# Exploring a minibinder against a Paenibacillus PAAR protein

Our target is a PAAR domain-containing protein from Paenibacillus.

Target sequence: MAGVALNGSEIKLSTKNDYVKFSYEWSERHSDGDGGHETRYYTGHGSTDADVEGTVSSTNLIFLNGVSIATVGDKTSEHWVANPSPSAPKGSIKSVSPGRSGSGEGEVSGGSTKFFYKGKSVAMIGSSVKTMLDTDTTIETGNEKINISS

Starting minibinder: DNQTLSAVDPDDPNKRYELSFTLDDDGKVYEAKSNFAEVEFDKDTKKFIFRDKDKKVPSPGVFLGIIEIDVDKGTISFLDEDGEKVTLPLSFN

Predicted starting complex, target first:
């Protein structure tokens, strides 16, 4: 038994490991063998994780207290951010791919096996979501006064 | 506290079905109302009984043919498309 998921229901934060790739550059002063010095430039590479969160976007014409009830197949509106932020262990950051943050859509992928709207399972708190980063998470909020079985 | 479930008729966007529950401080339903069925509370069995006013049963997708809510068991019962009674868990908080 879990509360009914709704338009605006939050999904649990999930993390895509090593999603963000970055490069950095540093320099070192070296002897040139003639009593002088030269500056040499070096490139390093790193990765960091992306945290994604979002909310369910439902437009179904079935409502709980005036708010659309979520179903399997409904999209989520999502935003991800690099966490920790890209950080050069020496020198400075040169590039970050695909970026430090982004937006997109995931999809509600699981719900009740017993309650349906137009042949689609009604979603609940704890129902599964596949995020824009292909991570698995769950719906975290909803109406906790009306509970349905999974 | 009052919880309202509603749906738009799939064949008529100007027609809406409503089912409301009034909850006490313990989250138990003590009143239920609808615009598509007469609702009567049987205090001996602790059930809300839904009766078809005009033999017109709204089909909002989720609550097709609702016939009772059993407060003590926390169940909702309805008639499926074959006329068979289906009883499923539903709780109120």
């Amino acid at each position: 038994m879990a509360g009914v998921a709704l338009n605006g229901s939050e999904i649990k934060l999930s993390t895509k490991n090593d999603y963000v790739k970055f490069s950095y550059e540093w320099s070192e002063r070296h002897s040139d063998g003639d009593g002088g010095h030269e500056t040499r430039y070096y490139t390093g590479h790193g990765s960091t994780d992306a945290d994604v969160e979002g909310t369910v976007s439902s437009t179904n014409l079935i409502f709980l207290n005036g708010v659309s009830i979520a179903t399997v197949g409904d999209k989520t509106s999502e935003h991800w951010v690099a966490n920790p932020s890209p950080s050069a262990p020496k020198g400075s950051i040169k590039s970050v791919s695909p970026g430090r943050s982004g937006s997109g859509e995931g999809e509600v992928s699981g719900g009740s096996t017993k309650f349906f709207y137009k042949g689609k399972s009604v979603a609940m708190i704890g129902s599964s979501v596949k995020t824009m980063l292909d991570t698995d998470t769950t719906i975290e909020t909803g109406n906790e006064k009306i509970n349905i079985s999974s | 506290d009052n919880q309202t479930l509603s749906a738009v008729d799939p064949d008529d966007p100007n027609k809406r079905y409503e089912l409301s529950f009034t909850l006490d401080d313990d989250g138990k339903v003590y009143e239920a109302k609808s615009n598509f069925a007469e609702v009567e509370f049987d205090k001996d069995t602790k059930k809300f009984i839904f009766r078809d006013k005009d033999k017109k049963v709204p089909s909002p997708g989720v609550f097709l043919g609702i016939i009772e809510i059993d407060v003590d068991k926390g169940t909702i019962s309805f008639l499926d498309e074959d006329g068979e009674k289906v009883t499923l868990p539903l709780s109120f908080n």

Every structure and binding outcome we discuss is a computed prediction rather than a measurement.

## A7I and L90A

We begin with the binder replacements A7I and L90A, which together are predicted to be neutral. In the binder's first strand, I7 rests against target I62 just as alanine does. The loop residue L90 only grazes target M1, I146, N147 and I148, so shortening it probably sacrifices little. The starting design remains our baseline.

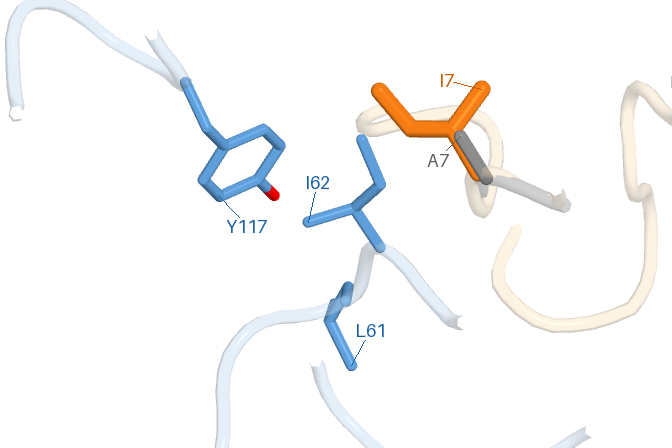
A7I beside target L61, I62 and Y117, with the old side chain gray, the new one orange and target residues blue. Each close-up shows one of several predicted models, with close polar atoms joined by dashes; only those that persist from model to model count as bonds in the text.

## S91M

Next comes S91M, predicted to be harmless. This loop position hydrogen bonds to target N147, backbone to backbone. Methionine preserves that pairing and adds contact with target M1, which suggests that the main chain does the important work here. We keep serine.

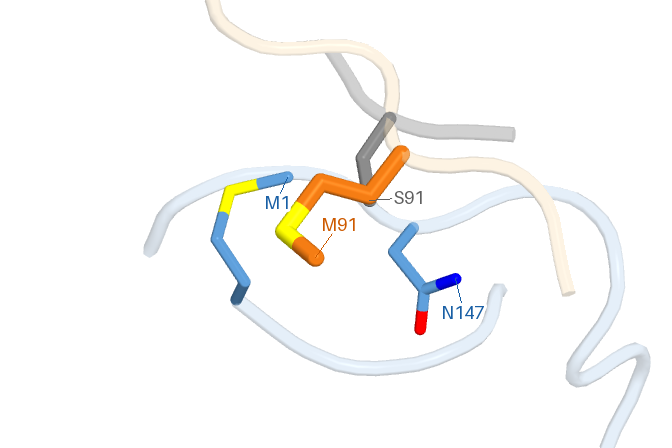
S91M with target M1 and N147.

## F92V and N93S

With F92V and N93S at its tail, the binder is predicted to bind worse. F92 lies against target I146, whereas the smaller valine only brushes target K145. S93 touches target E144 but lacks asparagine's hydrogen bonds to the backbone of E144 and K145. Binder S91 also loses its pairing with target N147, and binder L88 its packing against target K114, so the whole tail seems to loosen.

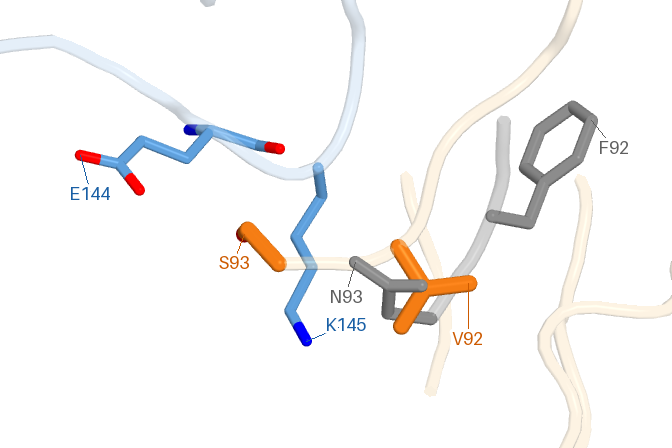
F92V and N93S near target E144 and K145, with the two binders superimposed.

## L88I and S91T

The pair L88I and S91T is computed to make little difference. On strand 8, isoleucine covers target K114 and F115 as leucine does, a reasonable result for hydrophobic residues of equal size. Threonine retains the backbone pairing with target N147 and adds hydrogen bonding to it, without evident benefit. The baseline stands.

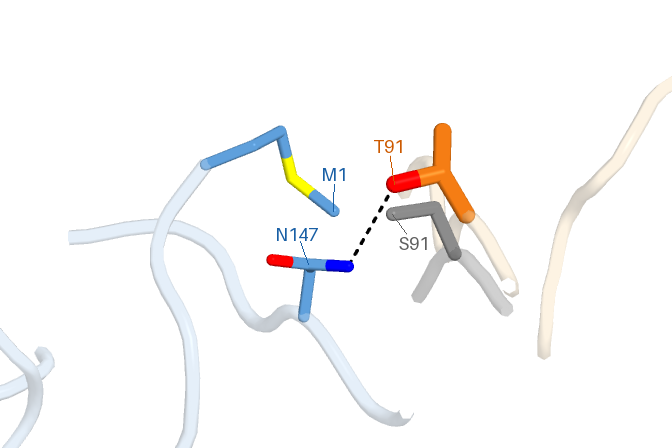
S91T alongside target M1 and N147.

## V8P, L23F and V62T

Now take V8P, L23F and V62T, a combination predicted to be deleterious. Proline has no amide hydrogen to donate, and P8 loses valine's backbone bond to target L61 while still touching it. F23 gains packing against target I146, but binder F92 loses its own. T62 gives up valine's contact with target Y117. The broken strand pairing is a plausible cause, though we cannot separate the three.

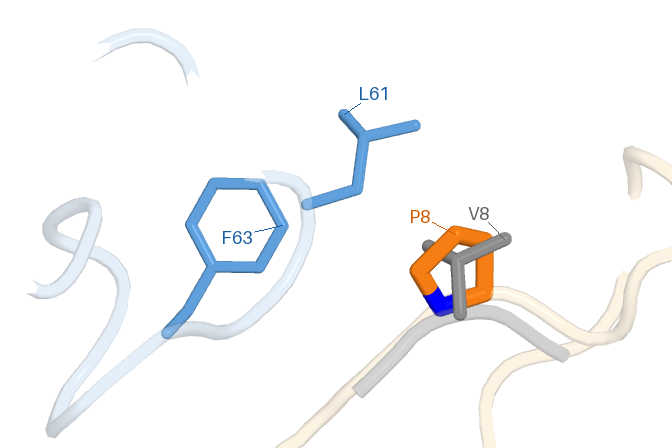
V8P next to target L61 and F63.

## S6Q and F92Q

Introducing S6Q and F92Q is predicted to diminish binding. Q6 keeps the backbone bond to target F63 and also leans on that residue. Polar Q92 sits against target N147, giving up phenylalanine's hydrophobic contact with target I146, and the tail loses hydrogen bonds to target N147 and E144. Perhaps the aromatic ring helps hold the tail in place.

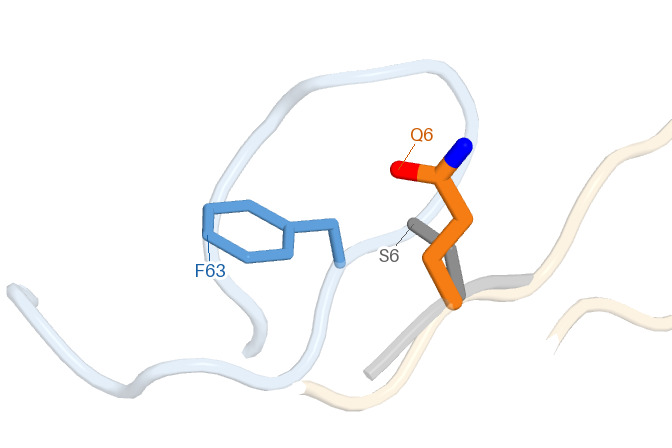
S6Q with target F63.

## S6I

On its own, S6I is computed to be unfavorable. The backbone bond to target F63 survives, and binder P10 even gains a contact with target K118. We can assign this cost to isoleucine, but the contacts do not explain it.

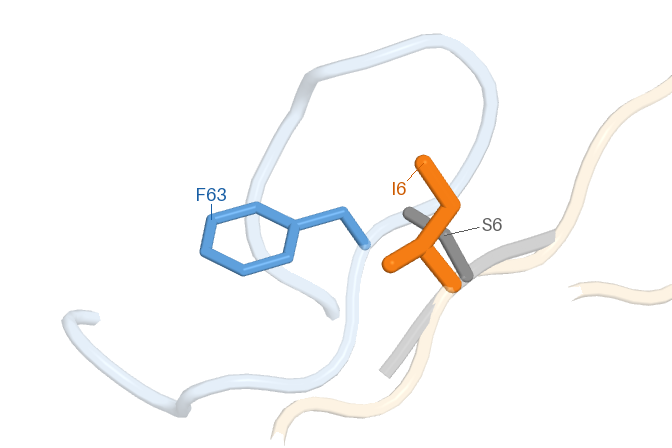
S6I beside target F63.

## P60E

The loop replacement P60E is predicted to boost binding. Proline only skims target Y117, while glutamate lies against target K118. An acidic side chain near a lysine suggests charge attraction, although no salt bridge is identified. This design becomes the baseline.

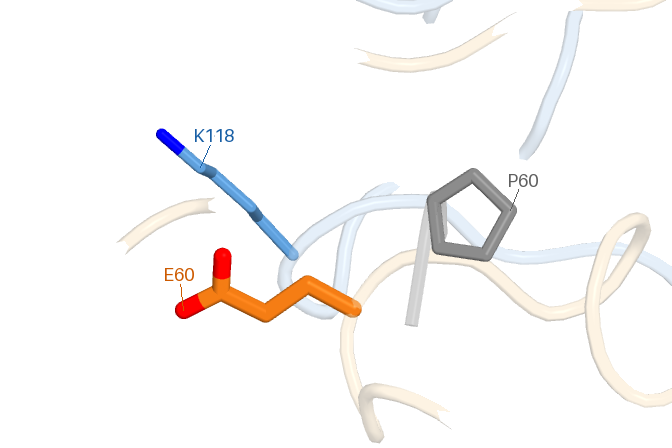
P60E and target K118, with the two binders superimposed.

## S6I and S91L

Adding S6I and S91L is predicted to be very harmful. The two serines pair through their backbones with target F63 and N147, respectively, but the new design cannot be placed reliably on the target. Isoleucine may contribute, given its earlier cost. Leucine's share is unclear, since position 91 accepts methionine and threonine in the starting design.

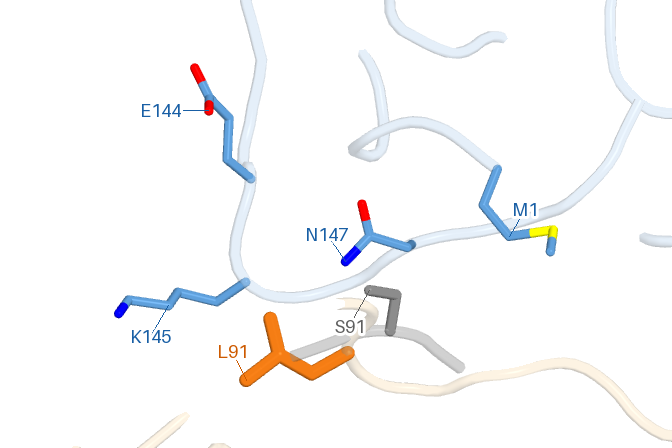
S91L with target M1, E144, K145 and N147.

## Q3H and F63E

A design carrying Q3H and F63E is predicted to bind far worse. In the baseline, Q3 hydrogen bonds to target N65 and N143 and rests against K145 and I146, while the binder's own F63 meets target I62. Afterward, no trustworthy arrangement emerges. Histidine may fail to reproduce glutamine's bonding geometry, and glutamate may be a poor partner for a hydrophobic surface.

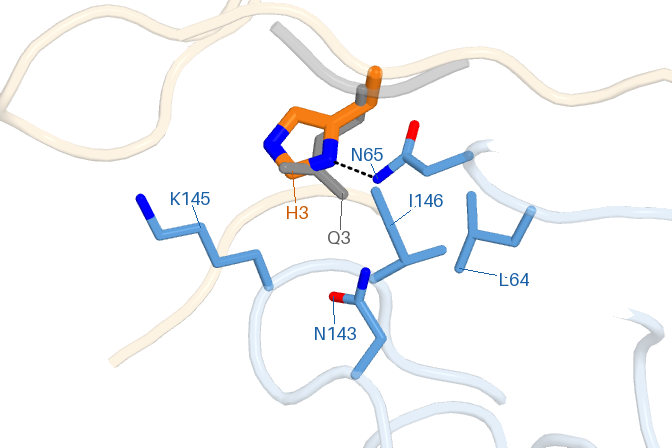
Q3H among target L64, N65, N143, K145 and I146.

## F21R and F92L

Together, F21R and F92L are computed to be strongly unfavorable. F21, on strand 2, presses against target I146, which F92 touches only lightly in this baseline. Neither new residue keeps a stable target contact, and the binder sits differently. Putting a charge in place of a hydrophobic ring is a likely problem, though arginine is not tested alone.

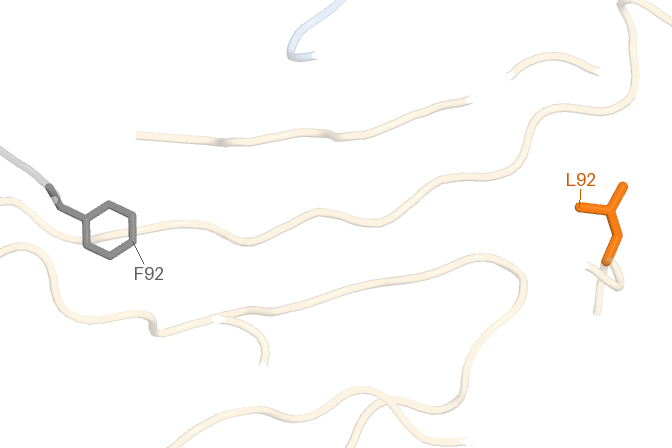
F92L with the two binders superimposed and no target residue near enough to draw.

## G61P and L90F

Next, G61P and L90F are predicted to be beneficial as a pair. P61 reaches target I62, where glycine has no lasting contact. F90 settles against target I146, which leucine merely grazes. The larger ring may fill this hydrophobic patch better, and proline may stiffen its loop. Both join E60 in the baseline.

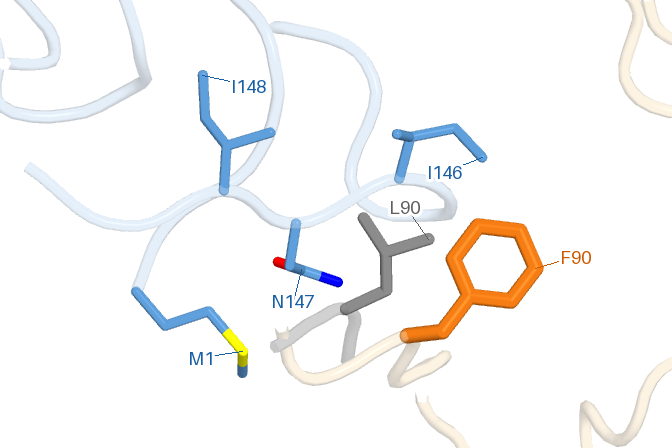
L90F with target M1, I146, N147 and I148.

## S6D

Back on the first strand, S6D is predicted to be neutral. Aspartate maintains the backbone bond to target F63 and adds some packing there. The position thus seems to accept another small polar residue more readily than isoleucine. We carry serine forward.

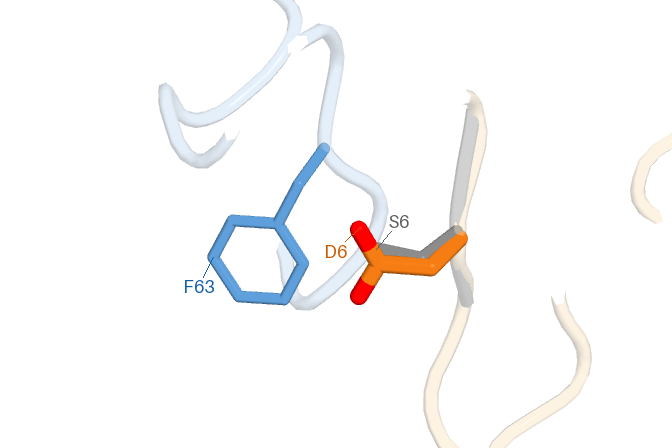
S6D next to target F63.

## D52A, P61M and L64P

The combination of D52A, P61M and L64P is predicted to be helpful. Binder positions 52, on strand 5, and 64, in a loop, have no persistent target contact before or after, and M61 loses proline's contact with target I62. The contacts therefore leave the gain unexplained, although an effect on the binder's own shape is possible. All three enter the baseline.

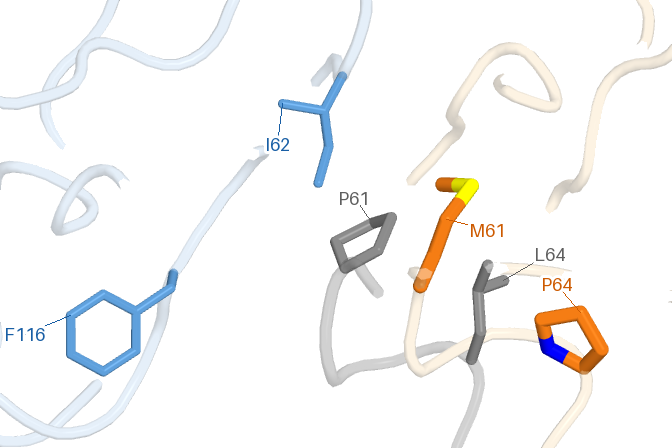
P61M and L64P with target I62 and F116.

## N2Q, S6E and I76D

With N2Q, S6E and I76D, predicted binding diminishes sharply. Position 2 still brushes target N65, and E6 keeps the backbone bond to target F63. On strand 7, however, D76 loses isoleucine's contact with target F115. Binder L88 also loses its packing against target K114 and F115, and binder P89 against target M1. A carboxylate facing an aromatic patch is the likeliest explanation.

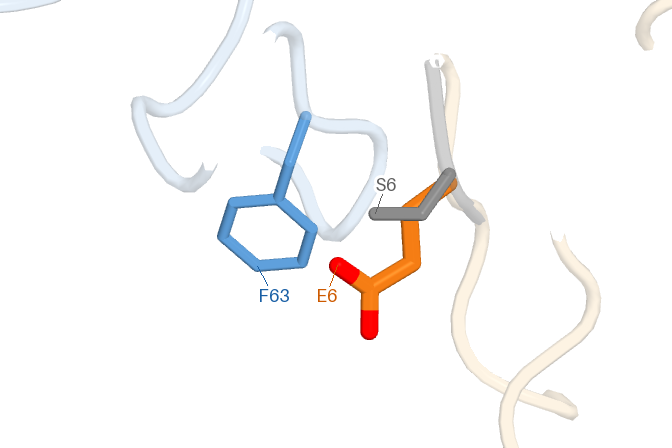
S6E alongside target F63.

## G65N

The single replacement G65N is predicted to be harmless. Neither residue at this binder loop position engages the target consistently, which fits the lack of change. Glycine stays.

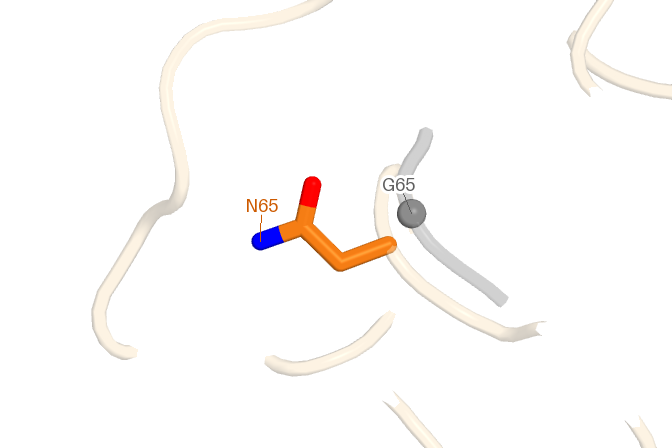
G65N, with no target residue close enough to show.

## F21V and P89N

Combining F21V with P89N is predicted to be highly deleterious. Valine loses the ring's contact with target I146, hinting that position 21 needs reach as well as hydrophobicity. P89 nestles against target M1 and S149, whereas asparagine only skims S149. Binder I76 also leaves target F115, and binder N93 loses its backbone bond to target K145. Either replacement could be responsible.

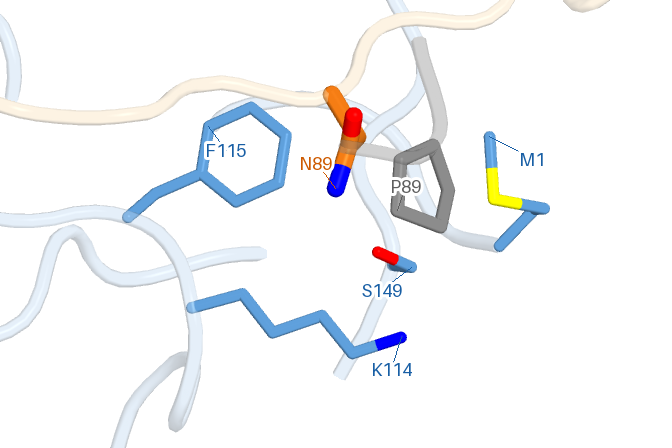
P89N with target M1, K114, F115 and S149.

## T4M, L88V and N93Y

The design with T4M, L88V and N93Y is predicted to bind worse. M4 retains the backbone bonds to target N65, V88 still meets target K114 and F115, and Y93 adds packing to the existing backbone bond with target K145. These contacts offer no clear reason for the decline, and we keep the baseline.

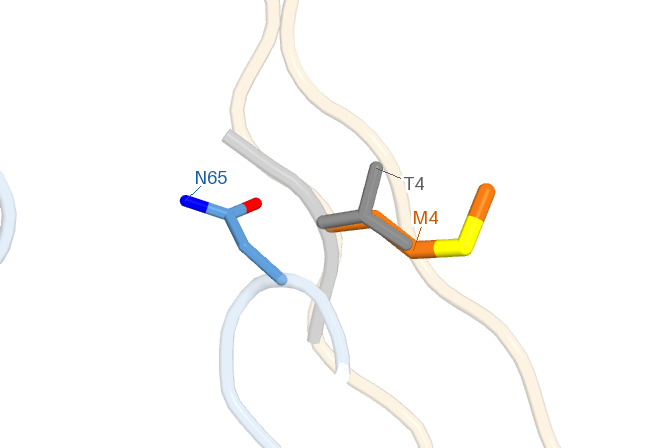
T4M beside target N65.

## The final design: D52A, P60E, G61M, L64P and L90F

The best design overall carries these five replacements, with position 61 reaching methionine by way of proline. It is predicted to bind far better than the start, and its interface is modelled with confidence.

Final sequence: DNQTLSAVDPDDPNKRYELSFTLDDDGKVYEAKSNFAEVEFDKDTKKFIFRAKDKKVPSEMVFPGIIEIDVDKGTISFLDEDGEKVTLPFSFN

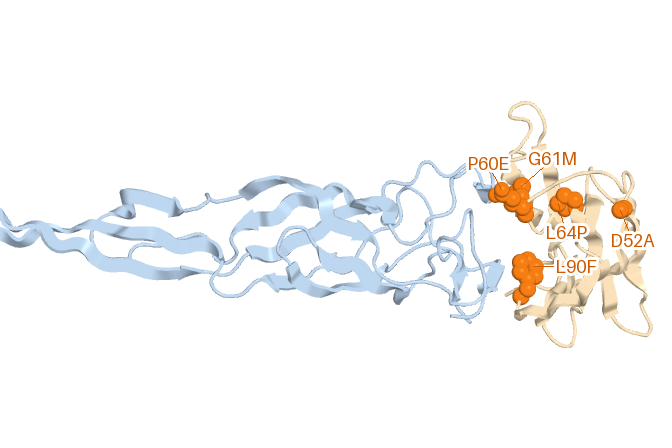
The whole final complex, with the target pale blue, the binder pale orange and side chains that differ from the start as orange spheres.

So what does this target want? The predictions favor backbone pairing along two stretches: binder T4, S6 and V8 with target N65, F63 and L61, and binder S91 and N93 with target N147 and K145. Binder Q3 links those regions through its polar side chain, and D1 forms a salt bridge with target K145. Small polar residues suit position 6, while position 91 accepts serine, threonine or methionine.

They also favor hydrophobic cover over target F115, I146 and I148, supplied by aromatic rings at binder positions 21, 90 and 92 and aliphatic side chains at 76 and 88, with P89 alongside. In the final model, F90 reaches all three of those target residues. Glutamate at binder position 60 is the only replacement predicted to help on its own, although its contact with target K118 is not prominent in the final interface.

The predictions argue against isoleucine at binder position 6. More tentatively, because these replacements come in groups, they discourage proline at position 8, replacing Q3 or P89, shrinking F21 or F92, and putting charges in place of the binder's hydrophobic F21, F63 or I76.